User: What is the target, and what is its binding site like?

Advisor: It is a heme-binding protein from Chloroflexota, or possibly one domain of it. The site is largely helical, with aromatic and aliphatic side chains bordered by charged ones.

User: Here is the target: MSTVTLQEAENIIEGAKVKIQELGVKMSVSVTDARGDLIAMIRTDGASWRTPFISRGKAVSSACFGVPSGELEDRSRWPVFQAFTVLQDGHFIMHQGALPIYKDGEIAGAVGASGGTSEEDEDVSRAGLQNAGLQSC

And here is the starting minibinder, 86 residues long: SPLRSVYEISLKLAKEHDLSEKDWLLIANAPNFFFERNDNPEMVAFWFEQKAKAMALPTSEERKKGLLEMLKKVVAKNDEQIAANQ

Predicted complex (target, then binder):
């Protein structure tokens, strides 16, 4: 099983930082491995204290389900998805801003962002993947 | 077990709603994540085998049924593993 490495996570964060600066927003960005465990996180100066938690929870959701976290919004209230939240000790945040990372057709990790609009959060995550040369679903 | 609870909720939801293939695929992906986080490579390998069998089926309706059957098998094997460790 391939998983996101620290070097790849650093490359993701560098791409994310460039996009954050371009958008003029304040954000946190979290990168997880295939298990949804945190590899690296940044919180830009002035980003809300909640954004590290939210960016991580979005990334964990994408790592678990293998889809952008925004695709989970409509299903987040269904009992089966709430049961998965309990199974993962409440760390899932099923809102737009994270993307899964694939290697050879398998989940390798995820990147999530929080602090802008939902679309800005996802754009930051996507720019990170583009800079690292990594694929999403 | 926690996975048994998820399976039971999934079965009830299937009876009450017409779940799409996408819905079933999302539900089916979650057990692997649980096995990975618990360092259970036997269950990870079994999960991959069962998912591949379900997704190889030619029509969406067959794939949906296959994903449900996969969940049944994964939960049963997980329960057997838990019992063996008692």
């Amino acid at each position: 099983m391939s998983t996101v490495t620290l070097q790849e996570a650093e490359n993701i964060i560098e791409g994310a930082k460039v996009k954050i600066q371009e958008l003029g927003v304040k954000m946190s960005v979290s990168v997880t491995d295939a298990r949804g465990d945190l590899i690296a996180m940044i919180r830009t100066d002035g980003a809300s204290w909640r954004t590290p938690f939210i960016s991580r929870g979005k990334a964990v959701s994408s790592a678990c389900f293998g889809v952008p976290s925004g695709e989970l919004e409509d299903r987040s209230r269904w009992p089966v998805f709430q049961a998965f939240t309990v199974l993962q000790d409440g760390h899932f945040i099923m809102h737009q801003g994270a993307l899964p990372i694939y290697k050879d057709g398998e989940i390798a990790g995820a990147v999530g962002a929080s602090g802008g609009t939902s679309e800005e959060d996802e754009d930051v995550s996507r720019a990170g993947l583009q800079n690292a040369g990594l694929q999403s679903c | 077990s926690p996975l048994r609870s998820v399976y039971e909720i999934s079965l009830k939801l299937a009876k009450e709603h017409d779940l799409s293939e996408k819905d079933w695929l999302l539900i089916a992906n979650a057990p692997n994540f649980f096995f990975e986080r618990n360092d259970n490579p036997e269950m990870v390998a079994f999960w991959f085998e069962q998912k591949a069998k379900a997704m190889a089926l030619p029509t969406s309706e067959e794939r949906k049924k296959g994903l449900l059957e996969m969940l049944k098998k994964v939960v049963a094997k997980n329960d057997e593993q838990i019992a063996a460790n008692q």

Advisor: All structures and binding outcomes here come from computed models, not measurements.

User: The first trial is Ala30→Phe in binder helix 2, where alanine touches target Phe84. Would this variant lose its grip?

Advisor: No, its predicted grip tightens greatly, making it the running best. The ring reaches target Phe65, Phe84, Leu87 and Phe92, probably filling a hydrophobic hollow that alanine leaves empty.

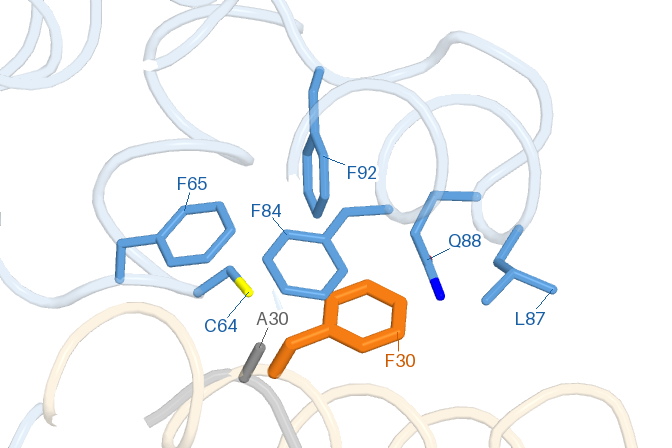
Ala30→Phe near target Phe65, Phe84, Leu87 and Phe92, with the old side chain gray, the new one orange and target residues blue. Throughout, dashed lines are the polar contacts of just the one model drawn; a bond that most other predictions lack is treated as absent in the text.

User: Binder Trp24, in helix 2, has no lasting target contact. Where does Trp24→Leu land relative to the running best?

Advisor: On par in the predictions, so tryptophan stays. Leucine doesn't engage the target either, which may explain the tie.

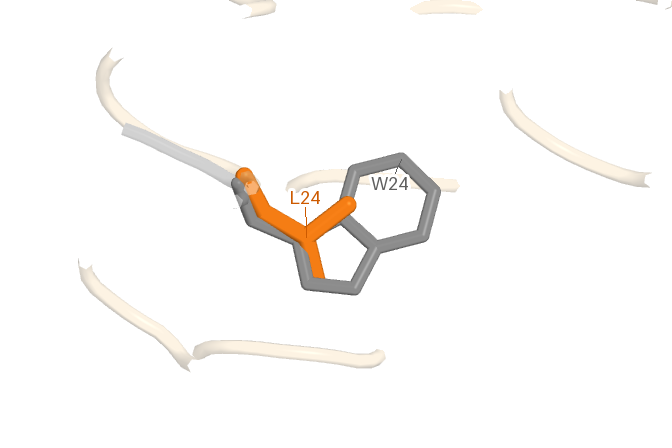
Trp24→Leu, with no target residue close enough to draw.

User: Binder Phe34, in helix 2, currently lacks a steady contact. True or false: Phe34→Leu changes binding very little.

Advisor: True, as modelled, and phenylalanine stays. Leucine only grazes target Gln88, suggesting a peripheral position.

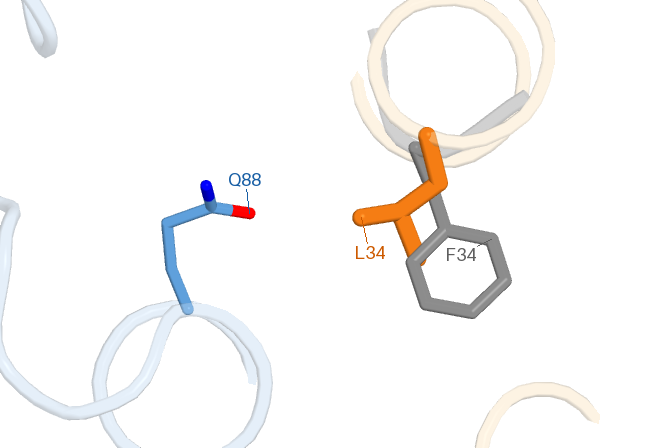
Phe34→Leu beside target Gln88.

User: Next, Val6→Tyr in helix 1 accompanies Phe33→Tyr in helix 2. The valine touches target Phe84, and the phenylalanine nestles among target Arg35, Gly36, Val60, Ala63, Cys64, Gln88 and Phe92. Does the pair reduce binding?

Advisor: Yes, predicted binding falls sharply, and both are dropped. No reliable bound arrangement emerges. An added hydroxyl may suit the pocket around position 33 poorly, or a ring may crowd position 6, but the trial cannot separate these.

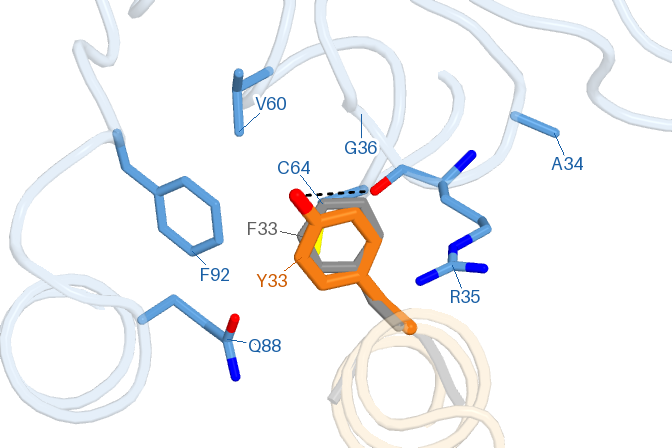
Phe33→Tyr among target Arg35, Val60, Cys64, Gln88 and Phe92.

User: Binder Asn32, in helix 2, makes no stable target contact. Would Asn32→Lys bind more weakly than the running best, or more strongly?

Advisor: More strongly, the models predict, so it is kept. Lysine finds no steady partner either, so the contacts don't explain the gain.

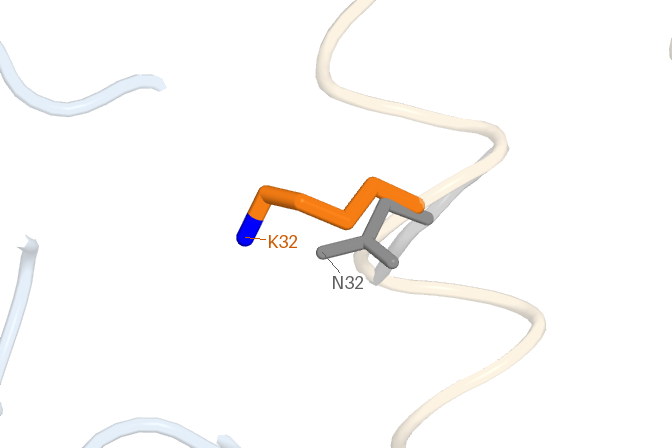
Asn32→Lys, with no target residue within drawing range.

User: Binder Phe30 now touches target Phe65, Phe84, Leu87, Gln88 and Phe92. Would Phe30→Asp loosen the grip?

Advisor: Yes, the computed grip loosens greatly, so phenylalanine stays. The binder has no dependable placement, probably because burying a small, charged side chain among hydrophobic ones is costly.

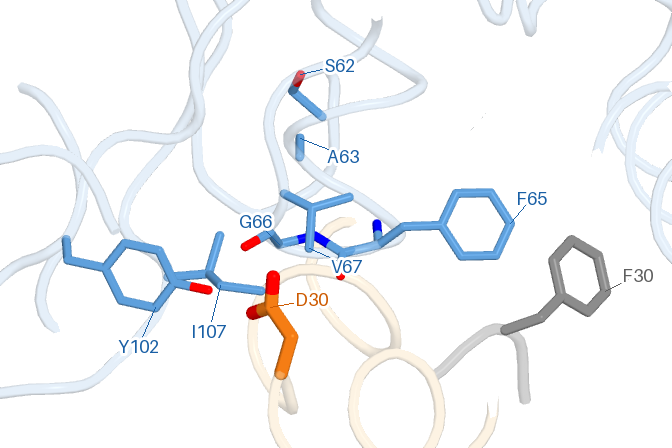
Phe30→Asp laid onto the earlier design's pose, with target Ala63, Phe65 and Val67.

User: In helix 2, Leu26→Ile comes with Glu36→Lys. The leucine lies against target Phe65, Val67, Arg75 and Phe81, and the glutamate's backbone hydrogen-bonds to target Arg35. Where does this variant land?

Advisor: Above the running best in the predictions, and both carry forward. Each keeps those contacts, while binder Lys36 and Lys32 form salt bridges with target Glu106. Better charge matching is plausible, though neither replacement is tested alone.

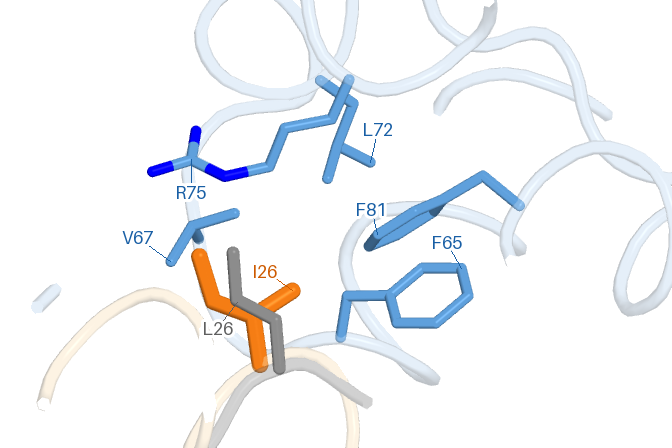
Leu26→Ile among target Phe65, Val67, Leu72, Arg75 and Phe81.

User: Binder Leu13, in helix 1, brushes target Trp78 and Val80, while binder Pro31, in helix 2, has no steady partner. True or false: Leu13→Tyr with Pro31→Phe changes binding very little.

Advisor: False; predicted binding improves, and both join the running best. Tyrosine hydrogen-bonds to target Trp78 and rests against it and Pro79. Binder Phe31 has no lasting contact, though removing proline may steady the helix. Either replacement could be responsible.

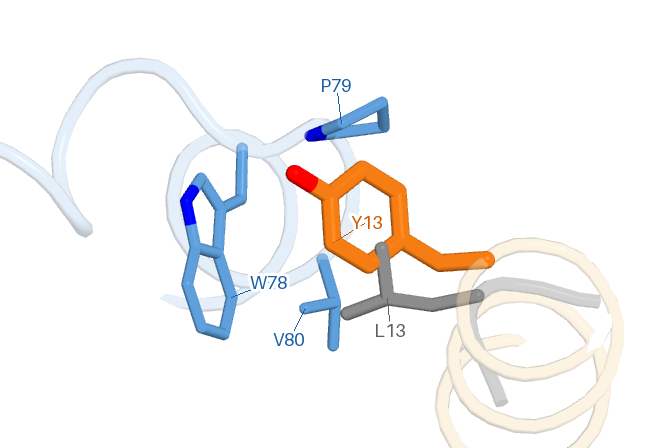
Leu13→Tyr beside target Trp78, Pro79 and Val80.

User: Binder Phe33 now meets target Arg35, Gly36, Ala63, Cys64 and Gln88. Does Phe33→Gln reduce binding?

Advisor: Yes, the predicted loss is large, so phenylalanine stays. Glutamine hydrogen-bonds to the backbone of target Ala34 and touches Cys64 and Ile107, which apparently cannot replace the ring's broad packing.

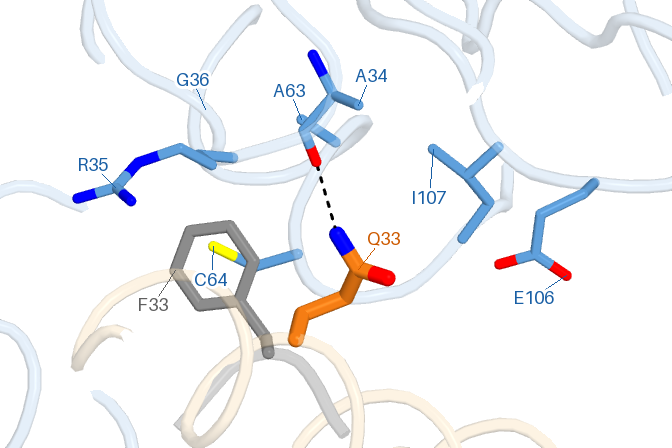
Phe33→Gln near target Ala34, Cys64 and Ile107.

User: Binder Ile26 contacts target Phe65, Val67, Arg75 and Phe81. Would Ile26→Met bind more weakly or more strongly?

Advisor: More weakly, by prediction, so isoleucine stays. Methionine has the same partners, but binder Ile27 loses target Phe81, and binder Lys32 loses its bridge to target Glu106. The longer, more flexible chain may seat the helix less well.

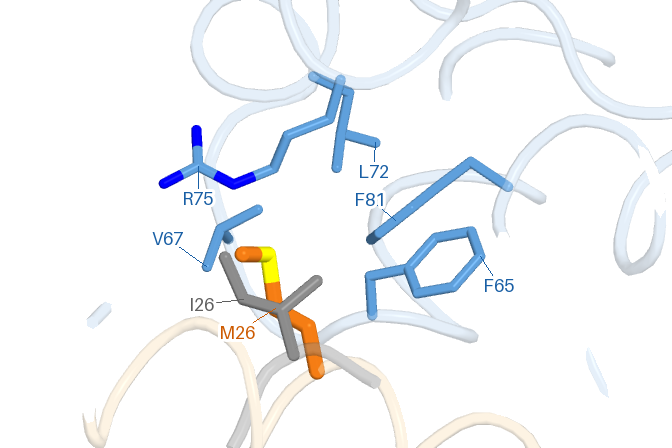
Ile26→Met among target Phe65, Val67, Arg75 and Phe81.

User: Phe33→Ile replaces the binder ring lying against target Arg35, Gly36, Ala63, Cys64 and Gln88. Would this variant lose grip?

Advisor: Yes, its modelled grip loosens greatly, and it is set aside. Isoleucine touches only target Cys64, suggesting that this pocket needs the ring's size and shape as well as its hydrophobicity.

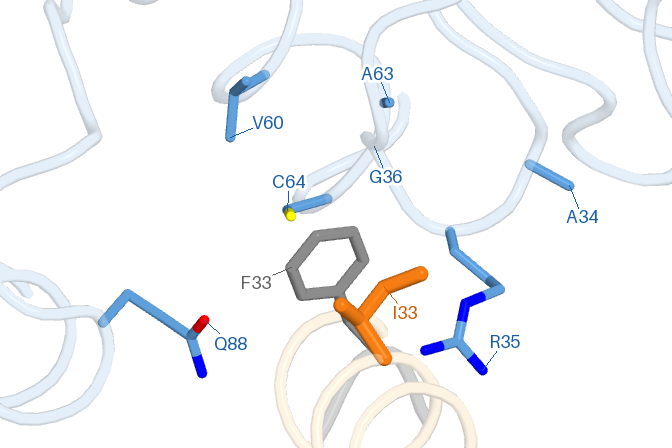
Phe33→Ile near target Arg35, Gly36, Ala63, Cys64 and Gln88.

User: Binder Ile9, in helix 1, rests on target Pro79 and Val80. Where does Ile9→Phe land?

Advisor: Below the running best in predicted binding, so isoleucine stays. The ring keeps target Val80 but trades Pro79 for Ala83, perhaps because it is too bulky for the original niche.

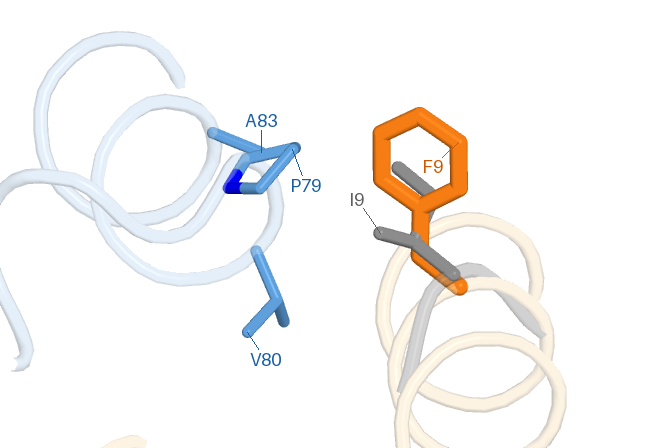
Ile9→Phe beside target Pro79, Val80 and Ala83.

User: Binder Ser10, in helix 1, just skims target Val80. True or false: Ser10→Leu changes binding very little.

Advisor: False; computed binding improves, and leucine is kept. It settles against target Val80, while binder Phe31 gains contact with target Phe84. The larger nonpolar side chain probably extends the hydrophobic interface.

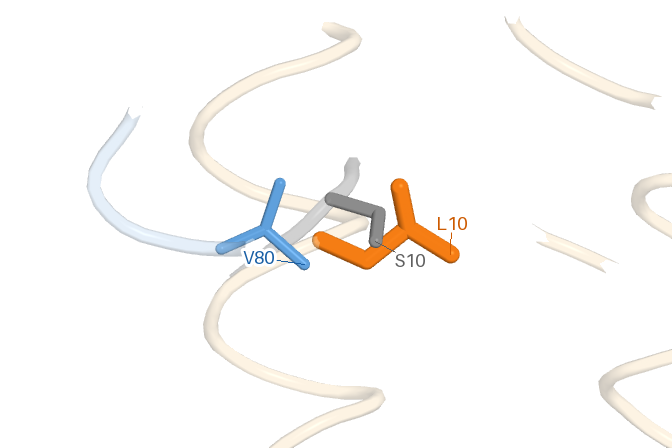
Ser10→Leu beside target Val80.

User: Binder Asp23, in helix 2, forms a salt bridge with target Arg75 and touches Trp78. Does Asp23→Met reduce binding?

Advisor: Yes, predicted binding drops steeply, so aspartate stays. Methionine touches target Arg75, Trp78 and Phe81, but the bridge disappears and binder Ile26 loses Arg75. The charge pair seems worth more than the added packing.

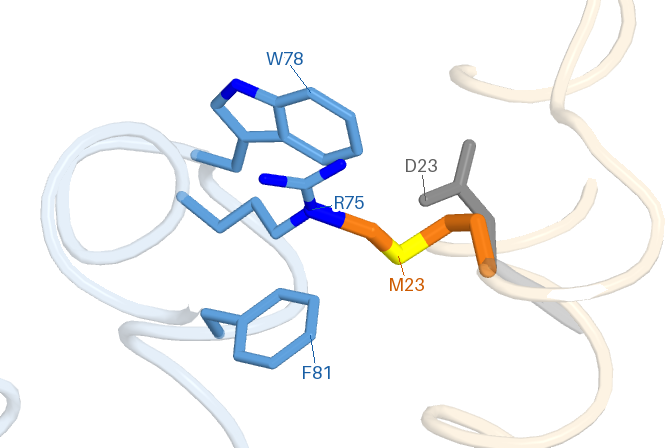
Asp23→Met near target Arg75, Trp78 and Phe81.

User: Binder Met55, in helix 3, has no regular target contact. Would Met55→Gln bind more weakly or more strongly?

Advisor: Probably neither; the predictions are roughly equal, and methionine stays. Glutamine also appears to lie outside the interface.

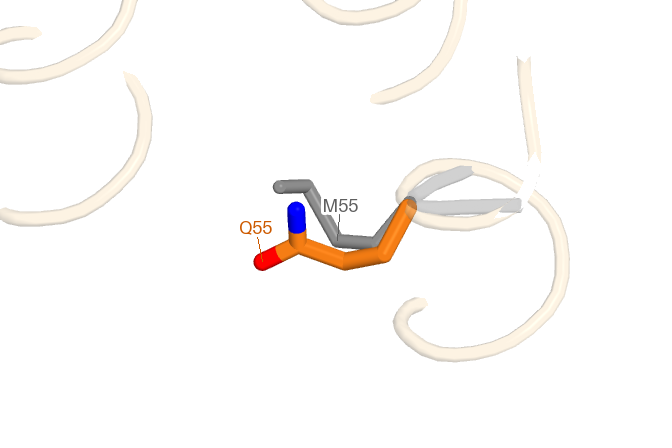
Met55→Gln, with no target residue near enough to show.

User: Binder Phe48, also in helix 3, leans on target Glu106. Would Phe48→Val lose grip?

Advisor: No, its expected grip is about the same, and the running best stands. Valine loses that contact, while binder Lys36 gains a hydrogen bond to the backbone of target Ala34. The loss may be minor or offset.

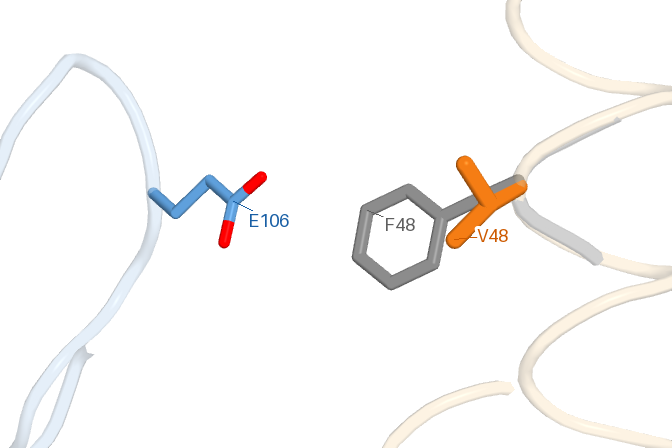
Phe48→Val near target Glu106.

User: Binder Phe31 now touches target Phe84. Where does Phe31→Tyr land?

Advisor: On par with the running best, as modelled, so phenylalanine stays. Tyrosine keeps the contact, and its hydroxyl apparently adds little.

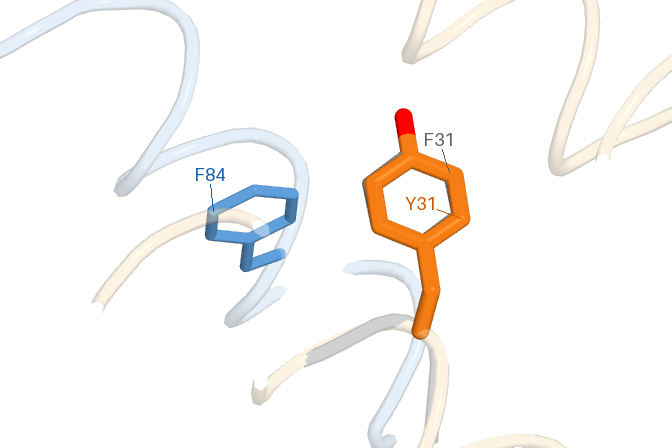
Phe31→Tyr beside target Phe84.

User: Which design is best overall?

Advisor: The one carrying Ser10→Leu, Leu13→Tyr, Leu26→Ile, Ala30→Phe, Pro31→Phe, Asn32→Lys and Glu36→Lys. It has a confidently modelled interface and is predicted to bind far better than the start.

Its sequence is: SPLRSVYEILLKYAKEHDLSEKDWLIIANFFKFFFKRNDNPEMVAFWFEQKAKAMALPTSEERKKGLLEMLKKVVAKNDEQIAANQ

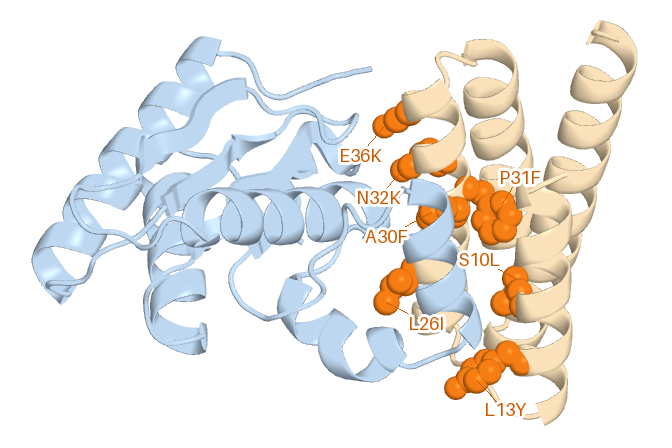
The final complex, with the target pale blue, the binder pale orange and side chains that differ from the start as orange spheres.

User: What does this target want from a binder?

Advisor: The predictions favor an interface carried by binder helix 2. Phenylalanine at 30 sits among target Phe65, Phe84, Leu87 and Phe92, phenylalanine at 33 reaches from target Arg35 to Cys64, and aspartate at 23 pairs with target Arg75. Isoleucine suits position 26 better than methionine.

On helix 1, they favor aliphatic side chains at 9 and 10 against target Val80. Binder Tyr13 with Phe31, and Ile26 with Lys36, are supported only as pairs, while Lys32 helps for an unclear reason. Positions 24, 34, 48 and 55 tolerate the replacements tried.

The predictions argue against a small or acidic residue at 30, giving up the phenylalanine at 33, a bulky ring at 9, or trading the salt bridge at 23 for hydrophobic contact.